Engineer: The target is a PadR N-terminal domain-containing transcription regulator from Atribacterota, and the sequence may be just one domain of it. PadR proteins are DNA-binding regulators of transcription. The binder is a minibinder of 74 residues.
Target sequence: MTNTVQNFPSGRPGVQRILEPILLLFLTEKPSYGYELLERIRNVIPGWEEPDVGALYRFLRRLEKEQLLISNWSVEKIGPARRVYHITECGKKYLQLWMERLEKNRQLIDSILDHYKKIDISKTPKN
Starting binder sequence: PSPEFARAVRRRIRRARRRRPNIPPAKGAQDLMDAVLQDYSPSERDEVEDLIIDAIDEARANGDSGFLFSALSN

Computed backbone of the complex, before any changes:
Amino acid sequence: MTNTVQNFPSGRPGVQRILEPILLLFLTEKPSYGYELLERIRNVIPGWEEPDVGALYRFLRRLEKEQLLISNWSVEKIGPARRVYHITECGKKYLQLWMERLEKNRQLIDSILDHYKKIDISKTPKN
Amino acid sequence: PSPEFARAVRRRIRRARRRRPNIPPAKGAQDLMDAVLQDYSPSERDEVEDLIIDAIDEARANGDSGFLFSALSN
């Protein structure tokens, strides 16, 4: 008996490749700390494959080093200190480039799926 | 930052992680951040956060199996 598991390449297909624009998009809406950002994304994009938590924090820190984000530690009289990220103007411009790239990818995917819908699989050759 | 400071921070992190049995990993990581960072000054927090992230990565590697490592390394 063959245990045939349909594996996609890599444990985190698609979503991790677009994690960067997703983070920039939600930070454009409002500043957030890391966990809050995950919760906000989860609420809007149900069923997304959540990134590993360490990777998320490293991504945010890398985006800041690339000057796409800036951060500060919250100064709150009540509650814990949390690093809050803000998108920069450079980050917004970079996000716009990503959105253009995503739109092209969407058009490609639509073309593939439209072609599939035109094929009557019940009439294709049987093996 | 000194090796002695980093060792002290790692001990603090280990103490803070004792009771994380039934919560989602992302919430557990944020609770760990909250618990540890409150003990340090603003000037120390960047380094302390890096050490916490390292500890989170180590816990994932040790407890979440080689399958995830294989998928990430491919």
What does the site look like, and how does the starting binder sit on it?

Analyst: The target's site combines helix residues (Y35, L38, E39, R42, V53, G54, Y57, R58, R61), strand residues (W73, R83, Y85) and loop residues (Y33, D52, P80, A81, R82). It is rich in aromatic rings and arginines, with acidic E39 and D52 among them. The binder covers it with its helices 2 and 3. On helix 2, A26 and K27 lie against the target's Y35, A29 against V53, M33 against Y57 and L37 against W73, while D34 pairs with R82. On helix 3, D46, E49 and D50 face W73, R61 and R83, and I53 covers Y57. Everything here, from the poses to the binding outcomes, is computed by a model; nothing is measured in a laboratory.

Engineer: The first mutant is P24->D. P24 sits in the binder's loop just before helix 2 and has no steady contact with the target. What does an acid do there?

Analyst: Predicted binding is improved, so this mutant becomes the parent. D24 forms a salt bridge with the target's R42, though it also sits near E39, which carries the same negative charge. The gain probably comes from the attraction to R42 outweighing that repulsion.

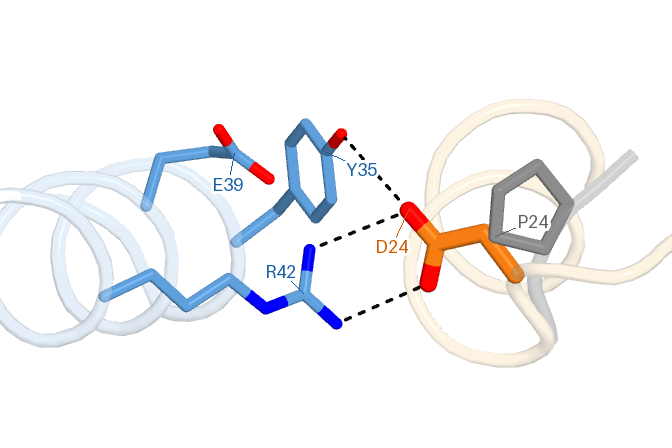
Close-up of P24->D, with the old side chain in gray, the new one in orange and the target's Y35, E39 and R42 in blue. These views use one predicted model apiece and draw its polar contacts as dashes; the text counts only contacts that most of the models share.

Engineer: Next is A29->M + D46->E + I53->K. In the parent, A29 rests on the target's V53, D46 hydrogen-bonds to W73 and pairs with R83, and I53 covers Y57.

Analyst: Predicted binding is sharply reduced, and the parent stays. The model no longer settles on a reliable pose, so there are no new contacts to interpret. One plausible contributor is K53, which puts a positive charge where a greasy side chain met an aromatic ring, with R58 nearby. The edits came together, so none can be singled out.

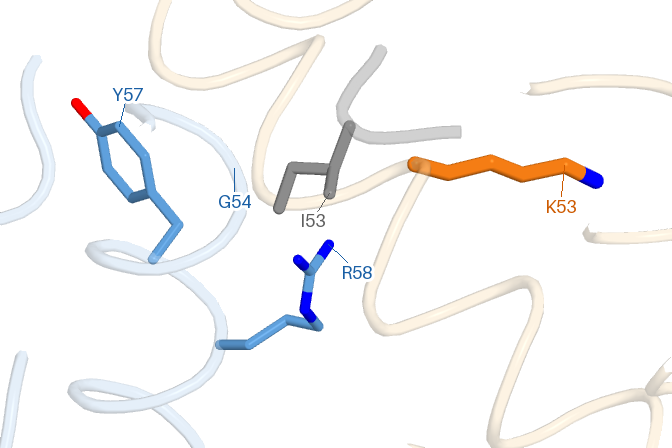
Close-up of I53->K, with the target's G54, Y57 and R58.

Engineer: Now a single edit, E49->A, in the middle of helix 3. E49 has salt bridges with the target's R61 and R83 and also lies against W73 and R83. How much does trimming it matter?

Analyst: Predicted binding is reduced, and the parent is kept. A49 still touches W73, but its contacts with R61 and R83 are gone. Alanine is small and uncharged, so it likely gives up both the charge pairing and much of the contact surface.

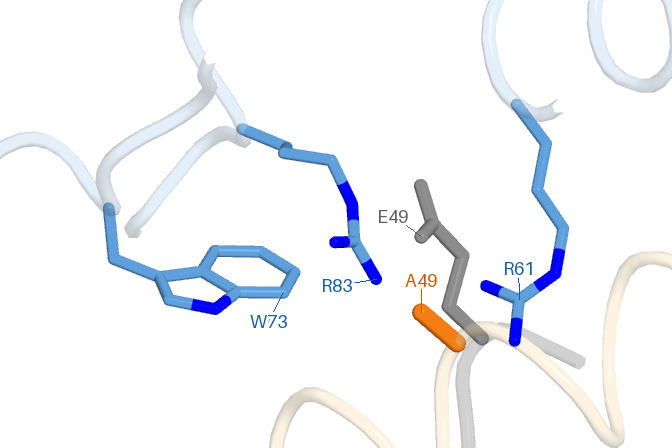
Close-up of E49->A, with the target's R61, W73 and R83.

Engineer: What about D34->M? On helix 2, D34 leans on the target's P80 and forms a salt bridge with R82.

Analyst: This one also leaves predicted binding reduced, so the parent doesn't change. M34 keeps the contact with P80 but cannot pair with R82, and the binder's Q30 loses its contact with Y33. The missing charge pair is the likeliest reason.

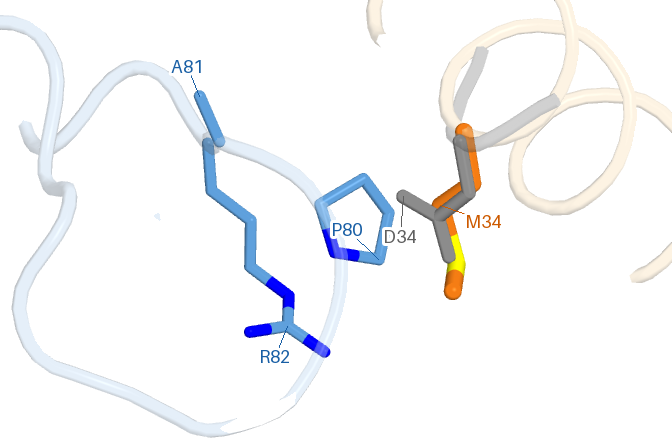
Close-up of D34->M, with the target's P80, A81 and R82.

Engineer: The next mutant is D24->W + A26->Y + D46->H. That replaces the acid paired with R42, the small alanine against Y35, and the aspartate that engages W73 and R83.

Analyst: Predicted binding drops sharply, and the parent holds. Again there is no dependable pose to read. The mutant removes acids that face the target's R42 and R83, which may well hurt, but the bulk of Y26 could matter too. The edits aren't separated.

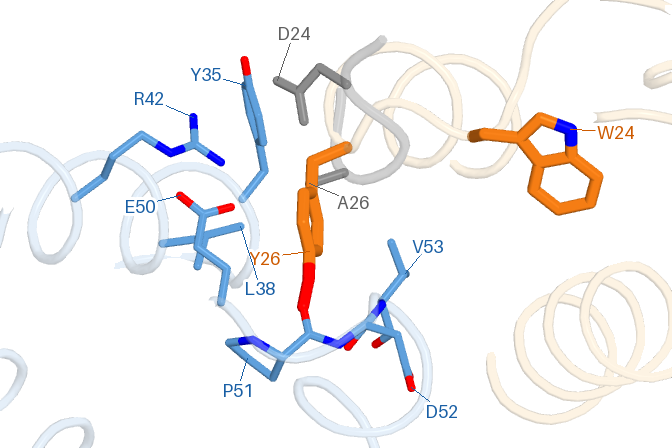
Close-up of D24->W and A26->Y, with nearby target residues including Y35, L38, R42 and V53.

Engineer: Then D24->H + Q30->K + L37->M. Here Q30 lies against the target's Y33 and Y35 and hydrogen-bonds to Y57, while L37 covers W73.

Analyst: Predicted binding is sharply reduced, and the parent remains. H24 finds no steady partner. K30 keeps Y35 but loses Y33 and Y57, and its positive charge sits close to R82. M37 still covers W73. A lost acid near R42 and a new positive charge near R82 are both reasonable suspects, but this mutant can't divide the blame.

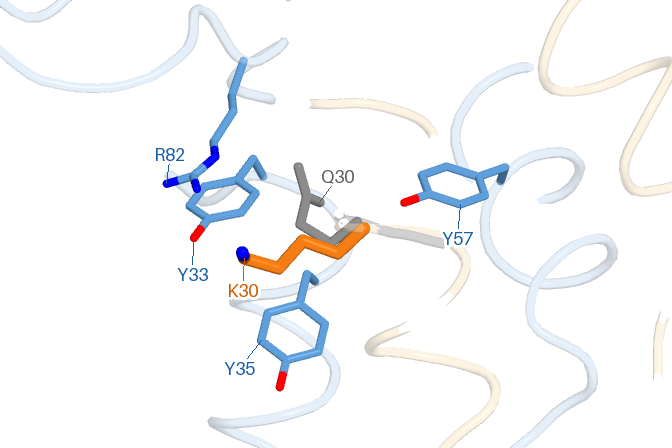
Close-up of Q30->K, with the target's Y33, Y35, Y57 and R82.

Engineer: Back to position 49, with E49->W. The glutamate's salt bridges with R61 and R83 would go, and a large aromatic ring would arrive. Which counts for more?

Analyst: The ring, according to the model: predicted binding is improved, and this mutant is the new parent. W49 lies against the target's Y57, W73 and R83. Around it, Q30 reaches R82, I53 touches R61, and the backbone of D50 hydrogen-bonds to R61. The broad aromatic surface likely more than repays the lost charge pairs, which also fits the weaker showing of small A49.

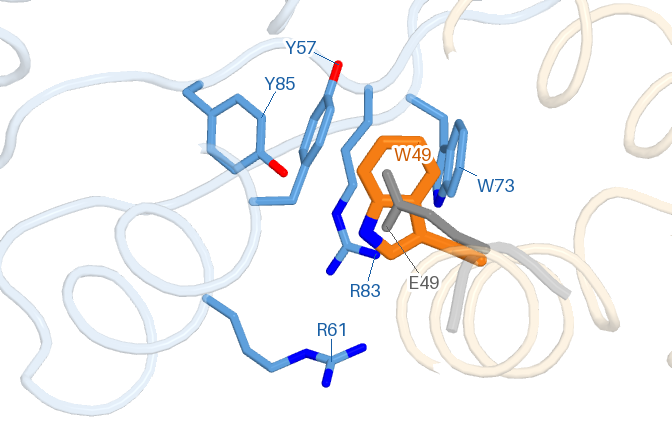
Close-up of E49->W, with the target's Y57, R61, W73, R83 and Y85.

Engineer: On that parent, consider M33->Y + D46->S + D57->E. M33 covers the target's Y57, D46 hydrogen-bonds to W73, and D57 pairs with R58.

Analyst: Predicted binding is reduced by a large margin, and the parent stays in place. No trustworthy pose emerges. S46 is polar but carries no charge, so it can't replace the aspartate's negative charge near R83. That may contribute, but the other edits could as well.

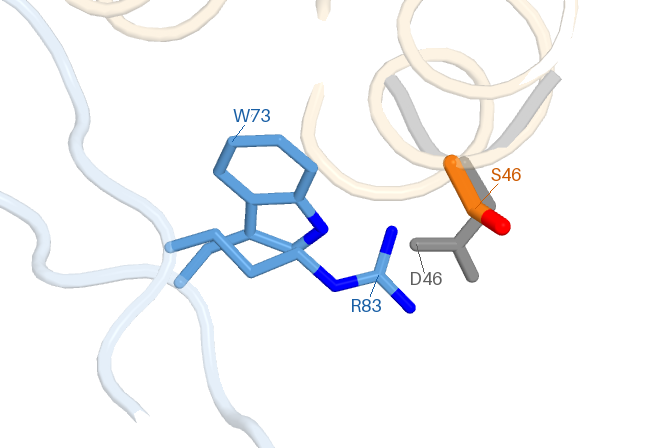
Close-up of D46->S, with the mutant laid onto the earlier design's pose and the target's W73 and R83 shown.

Engineer: K27->Y is simpler. K27 lies against the target's Y35 near the start of helix 2, so would a second ring stack up well there?

Analyst: Not in this model: predicted binding is reduced, and the parent is unchanged. Y27 still lies against Y35, so the listed contacts don't explain the loss.

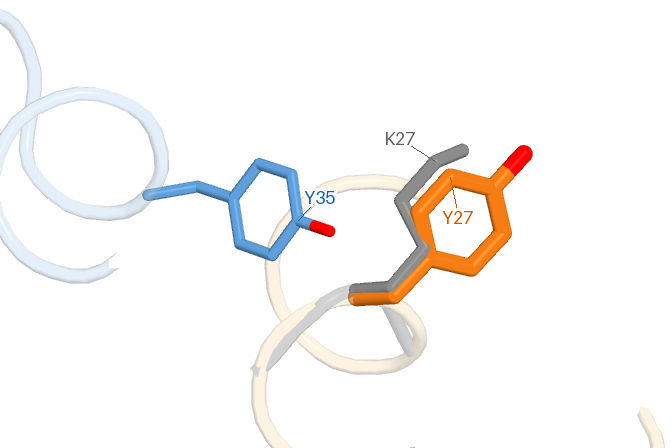
Close-up of K27->Y, with the target's Y35.

Engineer: What if position 46 is edited alone, as D46->L? The aspartate hydrogen-bonds to the target's W73.

Analyst: Predicted binding is sharply reduced, and the parent carries on. The binder shifts in its pose, and L46 makes only marginal contact with W73 and R83. Leucine's side chain can neither hydrogen-bond nor carry a charge, which likely explains much of the loss. This time the result belongs to position 46 alone.

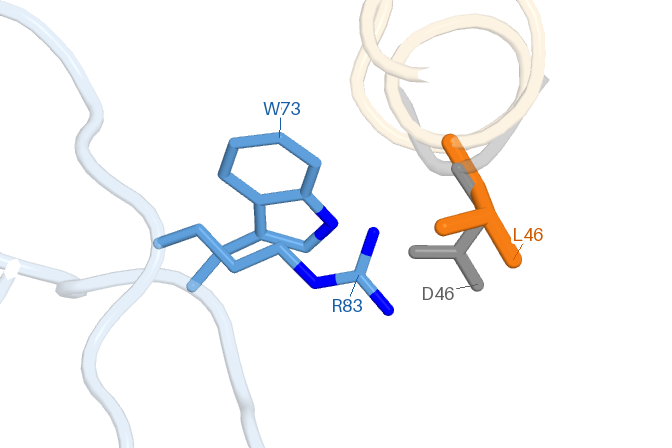
Close-up of D46->L, with the target's W73 and R83.

Engineer: Position 30 gets its own test too: Q30->R. The glutamine now lies against the target's Y33, Y35 and R82.

Analyst: Predicted binding is again sharply reduced, with no change of parent. R30 keeps Y35 and R82 but loses Y33, and the pose shifts. A26 picks up L38, while K27 lets go of Y35. Placing a positive charge beside R82 is the probable problem, and K30 had the same clash.

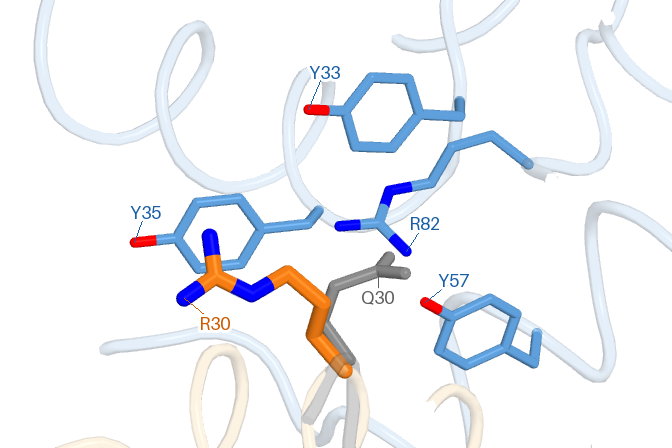
Close-up of Q30->R, with the target's Y33, Y35, Y57 and R82.

Engineer: Next comes K27->R + M33->I + R60->T. K27 touches the target's Y35 and M33 touches Y57. R60, near the end of helix 3, pairs with D52 but sits close to R58, which has the same charge.

Analyst: Predicted binding is improved, and this mutant becomes the parent. R27 and I33 keep their predecessors' contacts. T60 lies against D52 and G54, and A26 now also reaches V53. Relief from the repulsion at R58 may outweigh the lost salt bridge with D52, but the edits arrive together and the gain can't be assigned to one.

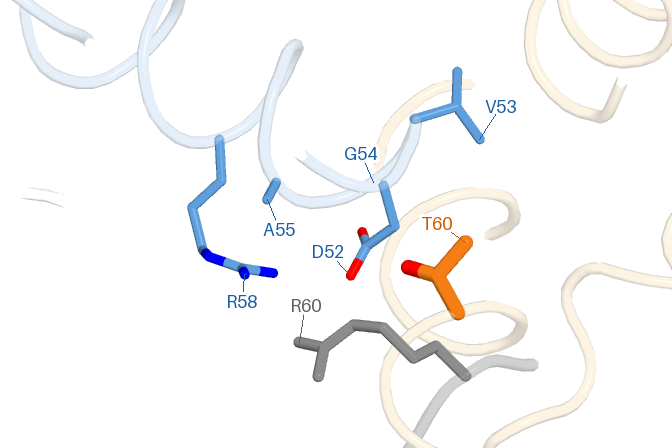
Close-up of R60->T, with target residues including D52, V53, G54 and R58.

Engineer: Now I56->E, also on helix 3. The isoleucine lies against the target's V53.

Analyst: Predicted binding is sharply reduced, and the parent stands. E56 has no steady contact with the target, and both A26's hold on V53 and T60's on G54 disappear. A charged side chain is a poor match for greasy V53, which is the likely cause.

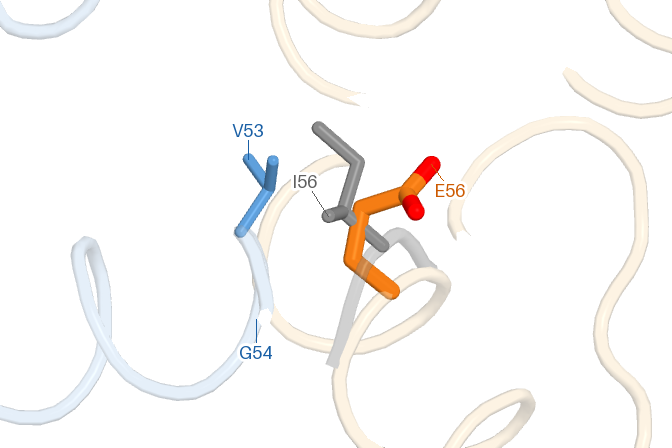
Close-up of I56->E, with the target's V53 and G54.

Engineer: And D31->L? That helix 2 residue has no steady contact with the target.

Analyst: Predicted binding is essentially unchanged, so the parent is retained. L31 doesn't touch the target either, which fits the flat result.

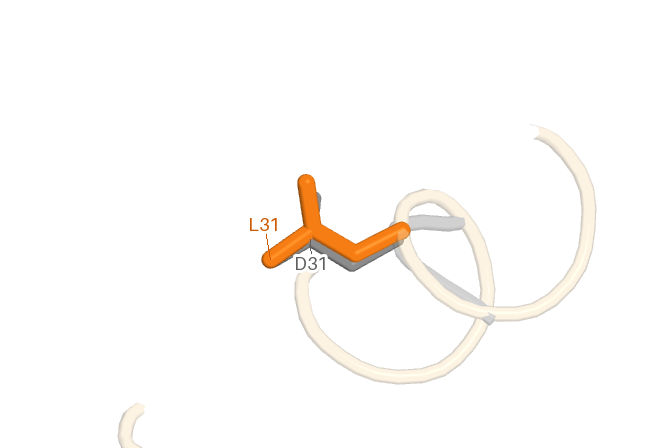
Close-up of D31->L, where no target residue is close enough to be drawn.

Engineer: Then A26->E + R27->L + D46->P. A26 lies against the target's Y35 and V53, R27 against Y35, and D46 engages W73 and R83.

Analyst: Predicted binding falls steeply, and the parent is not replaced. The pose is too uncertain to read. Proline tends to disrupt helices, and P46 falls within helix 3, so it is a strong suspect, though not an isolated one.

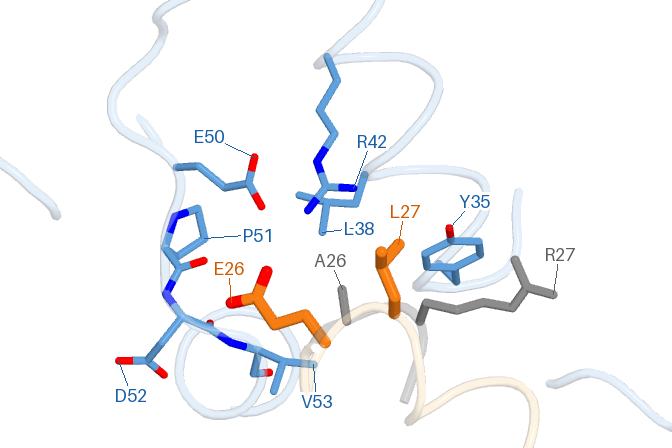
Close-up of A26->E and R27->L, with the mutant laid onto the earlier design's pose and target residues including Y35, L38 and V53.

Engineer: What about R17->A, in a loop away from the target?

Analyst: Predicted binding is about unchanged, and the parent is kept. Neither side chain has a steady contact with the target. The pose does shift and A26 loses V53, yet the outcome barely registers it.

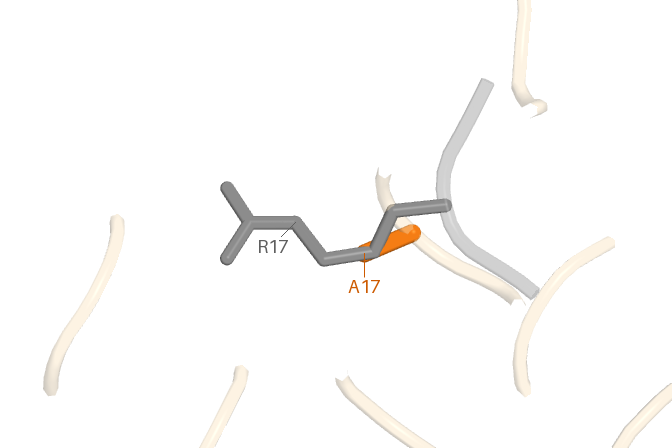
Close-up of R17->A, where no target residue is close enough to be drawn.

Engineer: So which design finishes on top?

Analyst: The parent that came from K27->R + M33->I + R60->T. It also carries P24->D and E49->W, and its predicted binding is far better than the starting design's.
Final binder sequence: PSPEFARAVRRRIRRARRRRPNIDPARGAQDLIDAVLQDYSPSERDEVWDLIIDAIDEATANGDSGFLFSALSN

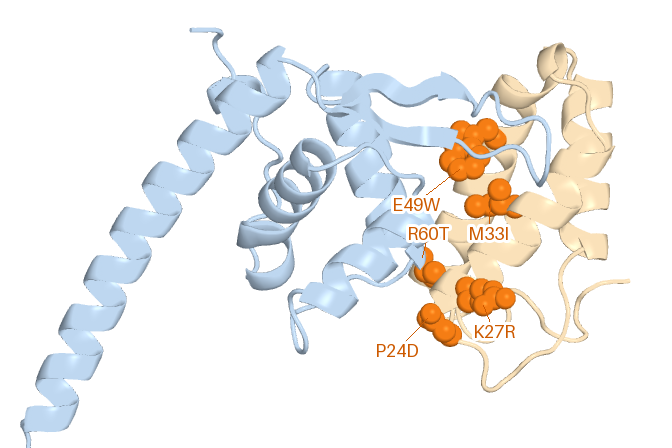
The whole final complex, with the target in pale blue, the binder in pale orange and the side chains that differ from the start as orange spheres.

Engineer: What does this target want from a binder?

Analyst: The predictions favor matching each patch of the site in kind. On helix 3, position 49 wants a broad aromatic: W does better than E, and E better than A. Position 46 wants aspartate, near W73 and R83; leucine alone is costly, and every other replacement appears in a mutant that fares badly. Position 56 wants a greasy side chain against V53, not a charge. Isoleucine at 53 suits Y57, though the evidence against lysine is shared with other edits.

On helix 2, position 34 wants an acid for R82, and position 30 wants an uncharged polar residue, since arginine there is costly and lysine points the same way. In the loop before it, an acid at 24 suits R42. Small A26 appears worth keeping, but its replacements were never tested alone. At 27, tyrosine is worse than lysine, while arginine belongs to a mutant that improves. I33 and T60 share that same uncertain credit.

What to avoid is positive charge beside R82, charge against V53, and loss of the acids that face the target's arginines. Positions 17 and 31, away from the contacts, tolerate the edits tried.